Nanobody mutations against a bacterial PD-(D/E)XK nuclease domain-containing protein

The starting design is a 121-residue nanobody that sits on mostly loop and helix residues of its target, a bacterial PD-(D/E)XK nuclease domain-containing protein. The structures are models, so read every effect on binding as a prediction.

Target: MTPQRSGGTRANLSGNRLERFVSEILEEIDYLYIEPNRFLPMRELEQPIYSRQFETGKSIYGKRRFVDLILYHPRLYPECLAIQCKWQASSGSVEEKYPYEVLSIHQNEYDTIIILDGGGYSAGAKQWLTNQSGKNRLKHVFNQGEFANYTNRGNLG

Starting nanobody: QVQLVESGGGLVQAGGSLRLSCAASGFTFSISLSYWYRQAPGKEREWVAAINNRNGLTRYADSVKGRFTISRDNAKNTVYLQMNSLKPEDTAVYYCNVAVKLSGGRTRDYWGQGTQVTVSA

Backbone model:
Amino acid sequence: MTPQRSGGTRANLSGNRLERFVSEILEEIDYLYIEPNRFLPMRELEQPIYSRQFETGKSIYGKRRFVDLILYHPRLYPECLAIQCKWQASSGSVEEKYPYEVLSIHQNEYDTIIILDGGGYSAGAKQWLTNQSGKNRLKHVFNQGEFANYTNRGNLG
Amino acid sequence: QVQLVESGGGLVQAGGSLRLSCAASGFTFSISLSYWYRQAPGKEREWVAAINNRNGLTRYADSVKGRFTISRDNAKNTVYLQMNSLKPEDTAVYYCNVAVKLSGGRTRDYWGQGTQVTVSA
């Protein structure tokens, strides 16, 4: 049975764009897609793998929390790396959730990169989120181009 | 045209053994990962075993650990599942699934048509 991919829904086309962008980069550098329920056990095969919509535990309010992508690399990320994709085309309530996301990241067991794009966030929200980069579990906050450059330098393999 | 052909299924009494084979053809690169899945009537397809064809490392579902062994022969592009100590609950259609890295860098996922295994009490 082939893994079902998210996507094709009209309700989240911009979020699907960033997830597809990341997925395409990962597959270009030999990461294989694995369904979320098989991701952790398959790390024992020592093959770079990734999954999507992966449950990482609970948010700061105790709700089930999912990351957009998670990856494993036997050498570079043996404890995995989560990637959260934030597309915001206009200002509004979405950026009010950035502190909630960062606090929730700090509670989870996975180092995390946030990819933020779309251009609609306020300068203050972007600056605040960028300033969280490198603290605890939040390793980087990138836009789409910065993530591409990061991967081109071999940081994901 | 990539093709996966499973064989080796059949009817066996509980406690018996079967060896399944999955022969892959129609590509120019080696298989990266190989899997066996199974689907019992009225149930969802479930993963059974996996092998990294490159390094030989294996992983098994808890329900089959110690009884089933996955292996591969890369020269023949064939994956095997040795099933020992079979139980009636192992009755299912067994499917081979492989990941292949094709020319141009893309990895493709291929499935066989399945082979029936029936374990009688």
């Amino acid at each position: 049975m082939t893994p079902q991919r998210s996507g094709g829904t009209r309700a989240n086309l911009s979020g699907n764009r960033l997830e597809r962008f990341v997925s395409e980069i990962l597959e270009e550098i030999d990461y294989l897609y694995i369904e979320p329920n098989r991701f952790l056990p398959m790390r024992e095969l020592e093959q770079p793998i990734y999954s999507r919509q992966f449950e990482t535990g609970k948010s700061i309010y105790g709700k089930r929390r999912f990351v957009d992508l998670i990856l494993y690399h036997p050498r570079l990320y043996p404890e995995c790396l989560a990637i959260q994709c934030k597309w915001q085309a206009s200002s509004g309530s979405v950026e009010e959730k950035y502190p909630y996301e960062v606090l929730s990241i700090h509670q989870n067991e996975y180092d995390t990169i946030i990819i933020l794009d779309g251009g609609g966030y306020s300068a203050g929200a972007k600056q605040w989120l960028t300033n969280q980069s490198g603290k605890n579990r939040l390793k980087h906050v990138f836009n789409q181009g910065e993530f591409a450059n990061y991967t081109n330098r071999g940081n994901l393999g | 045209q990539v093709q996966l052909v499973e064989s080796g299924g059949g009817l066996v009494q509980a406690g018996g053994s079967l060896r399944l084979s999955c022969a892959a053809s129609g590509f120019t690169f080696s298989i990266s990962l190989s899997y066996w899945y199974r689907q019992a009537p009225g149930k969802e397809r479930e993963w059974v075993a996996a092998i990294n064809n490159r390094n030989g490392l294996t992983r098994y579902a808890d329900s089959v650990k110690g009884r089933f062994t996955i292996s591969r022969d890369n020269a023949k592009n064939t994956v095997y599942l040795q099933m020992n100590s079979l139980k009636p609950e192992d009755t299912a259609v067994y499917y081979c699934n492989v990941a292949v890295k094709l020319s141009g860098g893309r990895t493709r996922d291929y499935w066989g048509q399945g082979t029936q295994v029936t374990v009688s009490a």

Numbering is sequential along each chain, not by an antibody scheme. In CDR1, binder Leu33 rests on target Leu32 and Gln47, while binder Tyr35, Trp47 and Ala50 surround target Met42. In CDR2, Asn52 and Asn55 hydrogen-bond to the backbone of target Leu45, and Arg59 pairs with target Glu44. In CDR3, Lys101 pairs with target Asp30. All mutations are in the binder, and each round is compared with the reference, the best design so far.

Round 1. What do p.Leu33Phe in CDR1 and p.Thr107Glu in CDR3 do together?

Prediction: They greatly weaken binding and are dropped. Both original residues lean on target Leu32, and the variant has no reliable pose. A charge beside that leucine may be costly, but the two effects cannot be separated.

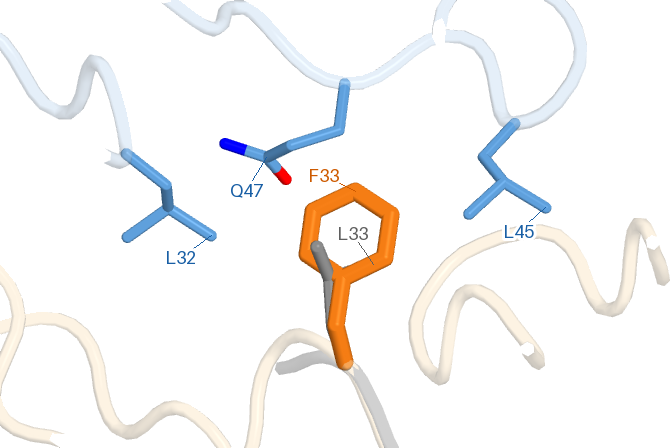
p.Leu33Phe overlaid on the reference pose near target Leu32, Leu45 and Gln47, with the old side chain gray, the new orange and target residues blue. Here and below, any dashes link polar atoms that lie close in one sampled model; the text follows the consensus of the predictions, so the two can differ.

Round 2. How does p.Leu57Ile in CDR2 fare?

Prediction: Binding weakens, and leucine stays. It lies against target Leu45 and Glu46, whereas the isoleucine variant cannot be placed confidently. Branching nearer the backbone may fit poorly here.

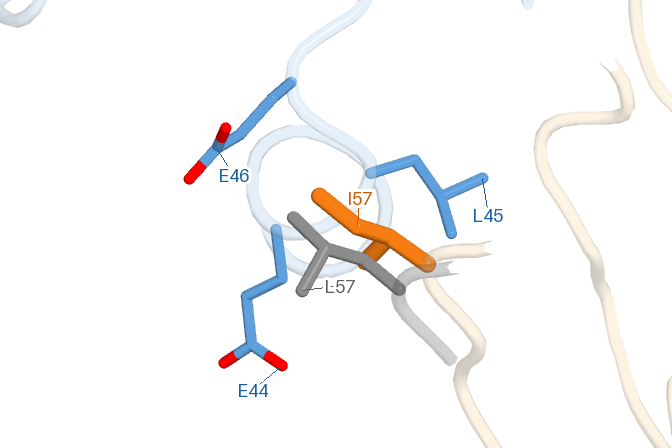
p.Leu57Ile beside target Glu44, Leu45 and Glu46.

Round 3. What follows from p.Ser32Tyr, p.Tyr35Arg, p.Ala50Ile and p.Thr58Ile?

Prediction: Binding is much weaker, so none is kept. Binder Ser32 and Thr58 only graze the target, but Tyr35 and Ala50 press on target Met42. Added charge and bulk around that methionine could explain why no convincing pose emerges.

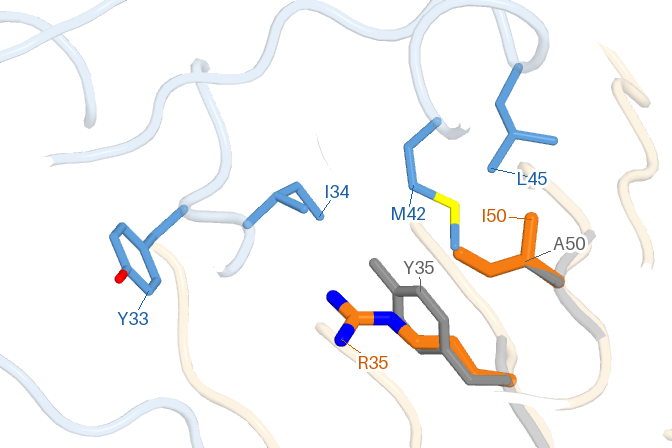
p.Tyr35Arg and p.Ala50Ile overlaid on the reference pose near target Tyr33, Ile34, Met42 and Leu45.

Round 4. How do p.Arg54Met and p.Leu57Tyr affect CDR2?

Prediction: The pair sharply weakens binding and is discarded. Binder Arg54 only brushes target Gln47, while tyrosine puts a rigid ring where leucine meets target Leu45 and Glu46. With the pose uncertain, either could be responsible.

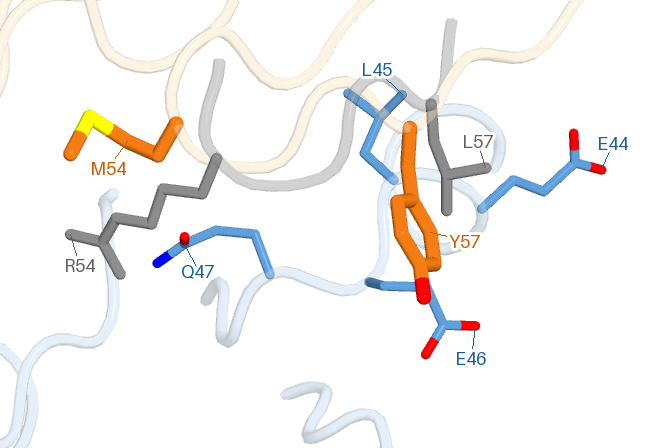
p.Leu57Tyr and p.Arg54Met near target Glu44, Leu45, Glu46 and Gln47.

Round 5. What happens with p.Leu57Arg?

Prediction: Binding strengthens, making this the reference. Arginine keeps leucine's packing on target Leu45 and Glu46 and adds a salt bridge to Glu46, a likely source of the gain. The pose shifts: binder Leu33 reaches target Leu45, the backbone of binder Thr107 bonds to target Glu27, and binder Ile31 replaces Lys101 in packing on target Asp30.

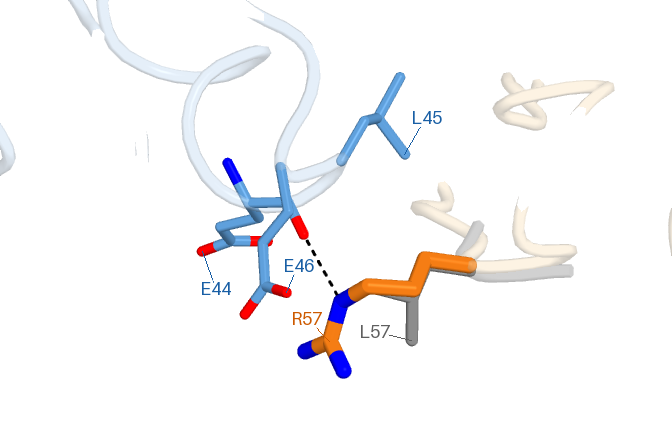
p.Leu57Arg beside target Glu44, Leu45 and Glu46.

Round 6. What is the effect of p.Ile31Leu, p.Asn52Ser, p.Arg57Asp and p.Val100Thr?

Prediction: They weaken binding severely, and the reference stands. No dependable pose remains. Aspartate would face the like charge of target Glu46, and serine may be too short for asparagine's bond to the target Leu45 backbone, though neither is tested alone.

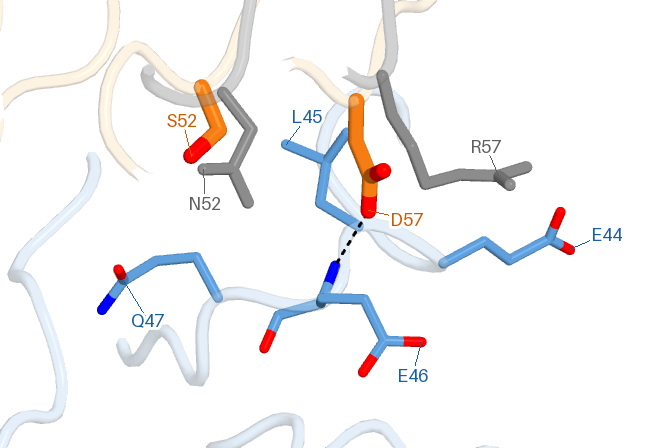
p.Arg57Asp and p.Asn52Ser near target Glu44, Leu45, Glu46 and Gln47.

Round 7. What comes of p.Leu33Ala, p.Arg57Val, p.Arg106Lys and p.Arg108Glu?

Prediction: Binding weakens greatly, and all are set aside. Alanine removes most of a side chain touching target Leu32, Ile34, Leu45 and Gln47, and valine cannot pair with target Glu46. Either loss might contribute to the unsettled pose.

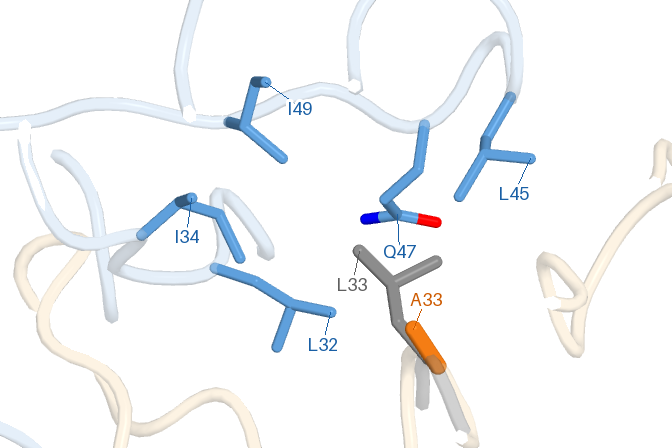
p.Leu33Ala overlaid on the reference pose near target Leu32, Ile34, Leu45, Gln47 and Ile49.

Round 8. How do p.Ser32Ile, p.Leu33Phe, p.Leu102Asp and p.Arg108Ala fare?

Prediction: Together they greatly strengthen binding, and all enter the reference. Binder Ile32 settles on target Leu32 and Gln47, where serine had little contact. Binder Phe33 keeps leucine's partners and extends to target Ile49. In CDR3, two previously unengaged positions meet target Arg10, Asp102 by a salt bridge and Ala108 by packing.

The pose moves, pairing binder Arg54 with target Asp30 but parting binder Tyr35 from target Met42. Fuller hydrophobic coverage and better charge matching probably share the credit. Phenylalanine also appears in round 1, so its outcome evidently depends on the surrounding sequence.

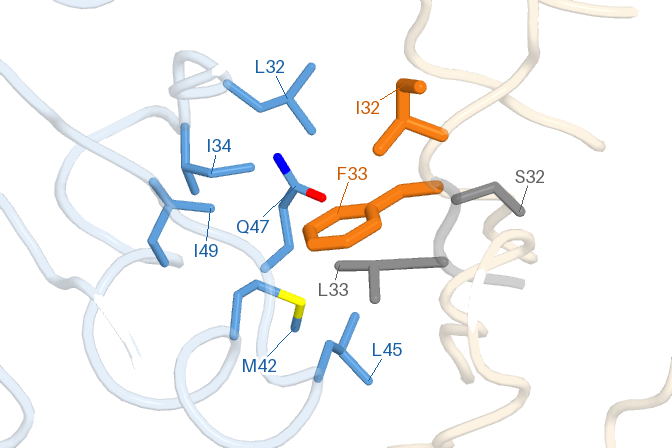
p.Leu33Phe and p.Ser32Ile with target Leu32, Ile34, Met42, Leu45, Gln47 and Ile49.

Round 9. What does p.Val100Thr do in CDR3?

Prediction: Binding is essentially unchanged, and valine is retained. Either side chain only skims target Leu32, which may explain the tolerance, although binder Lys101 and Ala108 lose some packing.

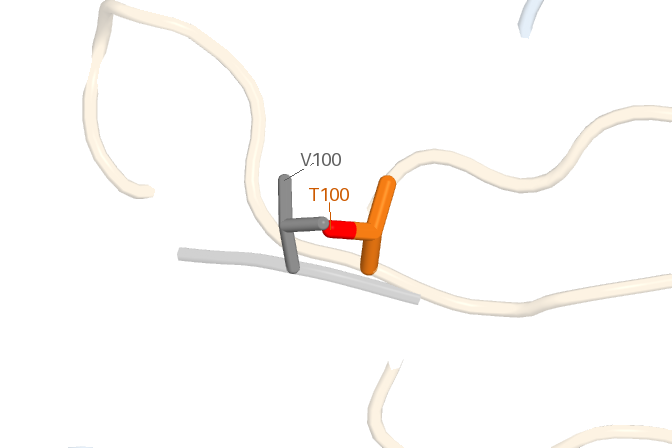
p.Val100Thr, with no target residue close enough to draw.

Round 10. What about p.Lys101Met, p.Gly105Tyr, p.Thr107Arg and p.Asp109Ala?

Prediction: This set strongly weakens binding and is dropped. In the reference, binder Lys101 forms a salt bridge with target Glu27, and Thr107 hydrogen-bonds to target Ala11, Glu27 and Tyr33. Methionine lacks the charge and arginine may crowd this network, but no trustworthy pose confirms it.

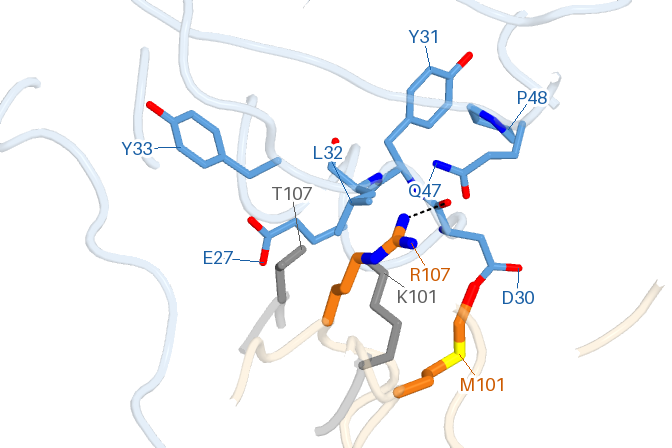
p.Thr107Arg and p.Lys101Met near target Glu27, Asp30, Tyr31, Leu32 and Tyr33.

Round 11. Where do p.Phe33Ile, p.Arg57Leu, p.Ala108Val and p.Asp109Glu lead?

Prediction: Binding stays about level, so the reference holds. Binder Ile33 misses target Ile34 and Ile49, Leu57 gives up the salt bridge to target Glu46, and Val108 leaves target Arg10. Binder Glu109 trades a backbone bond to target Thr9 for a salt bridge with target Arg38, which binder Tyr37 also engages. Gains may offset losses.

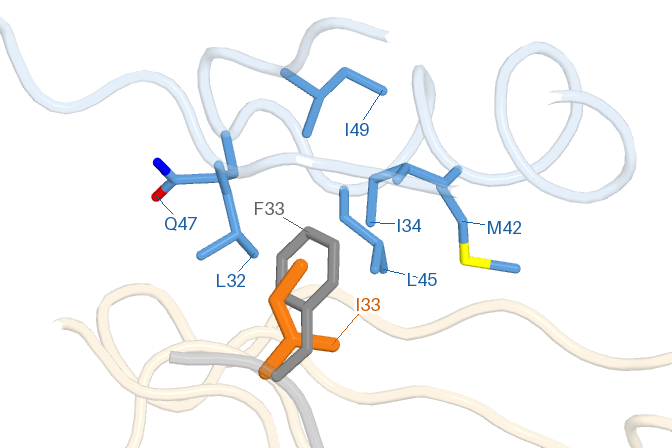
p.Phe33Ile with target Leu32, Ile34, Met42, Leu45, Gln47 and Ile49.

Round 12. How do p.Thr58Arg and p.Lys101His affect binding?

Prediction: They weaken it greatly and are not kept. Binder Thr58 is peripheral, whereas Lys101 reaches target Glu27 and the Tyr31 backbone. Histidine, shorter and mostly neutral, is the likelier cause, though the pose is too uncertain to tell.

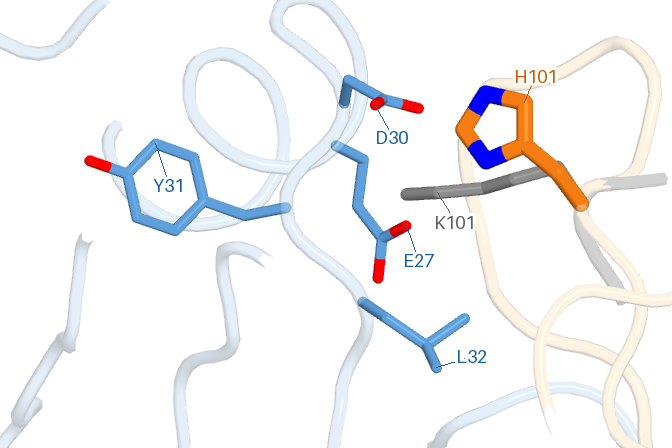
p.Lys101His overlaid on the reference pose near target Glu27, Asp30, Tyr31 and Leu32.

Round 13. What does p.Gly104Ser change in CDR3?

Prediction: Binding hardly moves, and glycine remains. It sits at the fringe of target Arg10, and serine finds no lasting partner. Binder Asp102 loses its salt bridge and Thr107 its bond to target Ala11, so the contacts do not explain the even result.

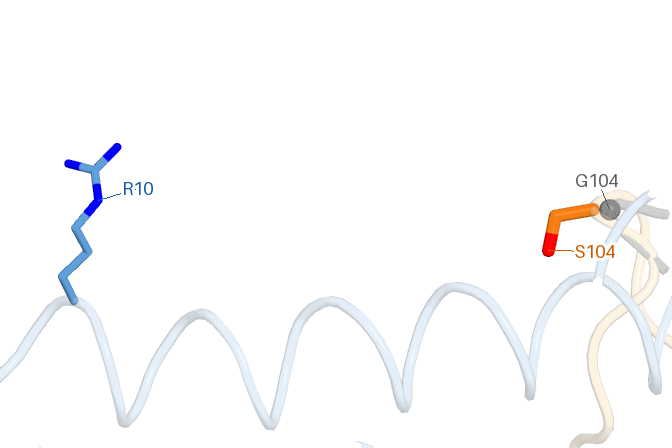
p.Gly104Ser near target Arg10.

Round 14. What results from p.Asn55Tyr with p.Asp102Tyr?

Prediction: Binding becomes far weaker, and both are dropped. Rings replace binder Asn55, which bonds to the target Leu45 backbone, and Asp102, which pairs with target Arg10. The variant has no credible pose, perhaps because compact polar groups suit these sites better.

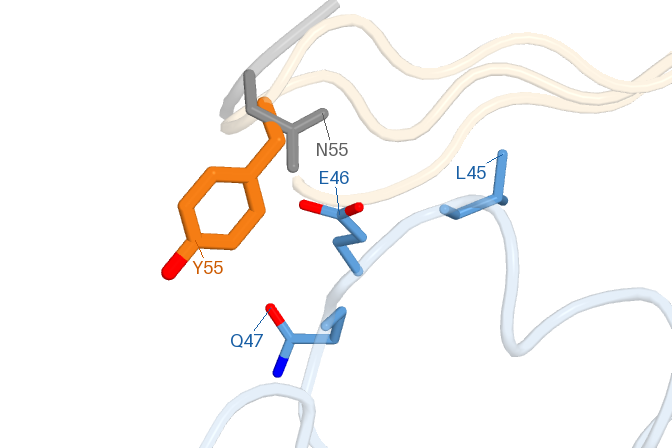
p.Asn55Tyr overlaid on the reference pose near target Leu45, Glu46 and Gln47.

Round 15. And p.Asn52Ile with p.Arg106Ile?

Prediction: These weaken binding heavily, leaving the reference in place. Binder Asn52 and Arg106 bond to the backbone of target Leu45 and Ala11, respectively, which isoleucine side chains cannot do. Removing a like charge near target Arg10 apparently fails to compensate, and the pose is unresolved.

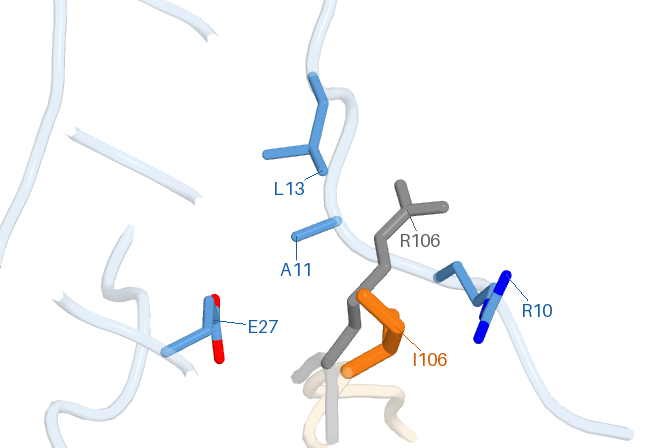
p.Arg106Ile overlaid on the reference pose near target Arg10, Ala11, Leu13 and Glu27.

Round 16. What does p.Phe33Thr do alone?

Prediction: It greatly weakens binding, so phenylalanine stays. The ring spans target Leu32, Ile34, Leu45, Gln47 and Ile49, while threonine only grazes Leu32 and Gln47. Binder Asp102 also switches from target Arg10 to Arg5. This single mutation suggests that the patch needs a sizeable hydrophobic side chain.

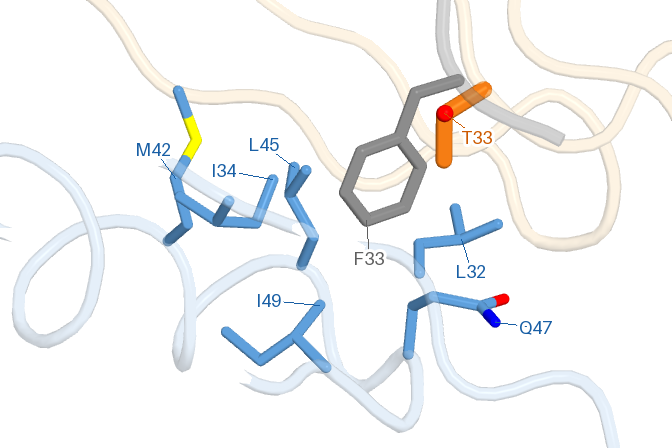
p.Phe33Thr with target Leu32, Ile34, Met42, Leu45, Gln47 and Ile49.

Round 17. How do p.Thr107Ser and p.Asp109Glu fare in CDR3?

Prediction: They strengthen binding and join the reference. Binder Ser107 preserves threonine's hydrogen bonds while giving up packing on target Leu32. The longer Glu109 keeps the backbone bond to target Thr9 and reaches target Arg38 with a salt bridge. Binder Tyr37 and Asn97 now bond to that arginine as Trp47 loses contact with it. This polar cluster plausibly helps, although neither mutation is isolated.

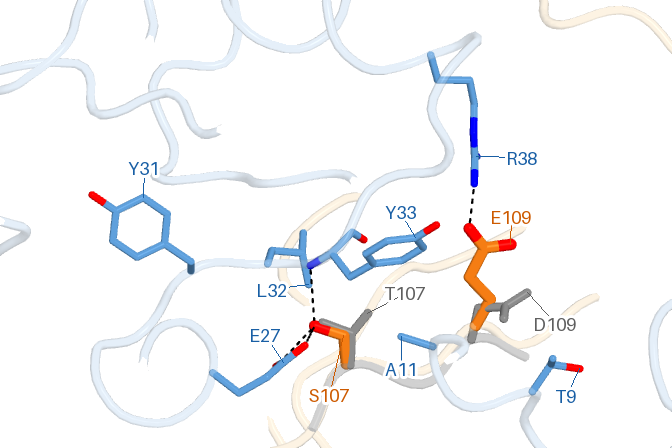
p.Thr107Ser and p.Asp109Glu with target Thr9, Ala11, Glu27, Tyr31, Leu32, Tyr33 and Arg38.

Round 18. What follows from p.Tyr35Glu and p.Asn97Asp?

Prediction: Binding is about the same, and neither is adopted. Binder Glu35 swaps packing on target Arg38 for a salt bridge and still touches target Met42, but Asp97 loses asparagine's hydrogen bond to Arg38. That arginine, already paired with binder Glu109, may gain little from more acid.

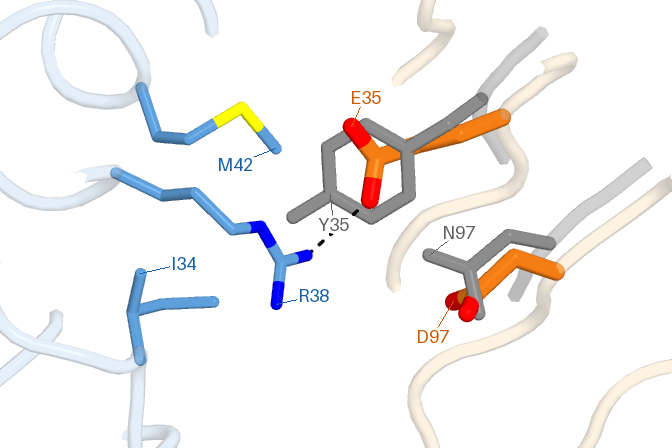
p.Tyr35Glu and p.Asn97Asp near target Ile34, Arg38 and Met42.

The best design comes from round 17 and carries p.Ser32Ile, p.Leu33Phe, p.Leu57Arg, p.Leu102Asp, p.Thr107Ser, p.Arg108Ala and p.Asp109Glu. Its interface is confidently modeled, and it is predicted to bind much more strongly than the start.

Final nanobody: QVQLVESGGGLVQAGGSLRLSCAASGFTFSIIFSYWYRQAPGKEREWVAAINNRNGRTRYADSVKGRFTISRDNAKNTVYLQMNSLKPEDTAVYYCNVAVKDSGGRSAEYWGQGTQVTVSA

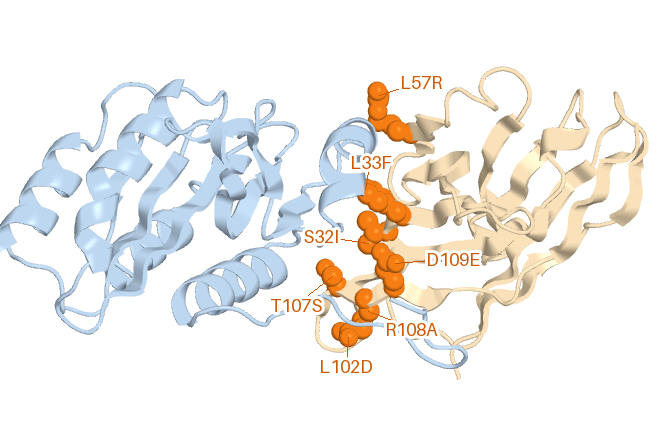
The final complex, with the target pale blue, the binder pale orange and side chains that differ from the start as orange spheres.

What does this target want from a binder? The predictions favor hydrophobic side chains at binder positions 32 and 33, especially phenylalanine at 33, over the patch around target Leu32, Ile34, Leu45 and Ile49. Binder Tyr35, Trp47 and Ala50 cover target Met42. Around this core they favor matched charges: binder Arg54, Arg57, Arg59 and Lys101 opposite target Asp30, Glu46, Glu44 and Glu27, and binder Asp102 and Glu109 opposite target Arg10 and Arg38. Binder Asn52, Asn55 and a small hydroxyl side chain at 107 secure the target's backbone.

The predictions argue against a small side chain at binder position 33 and isoleucine at 57. On less certain evidence from combined mutations, they also discourage replacing Lys101 or either CDR2 asparagine, or putting a long charged residue at 107.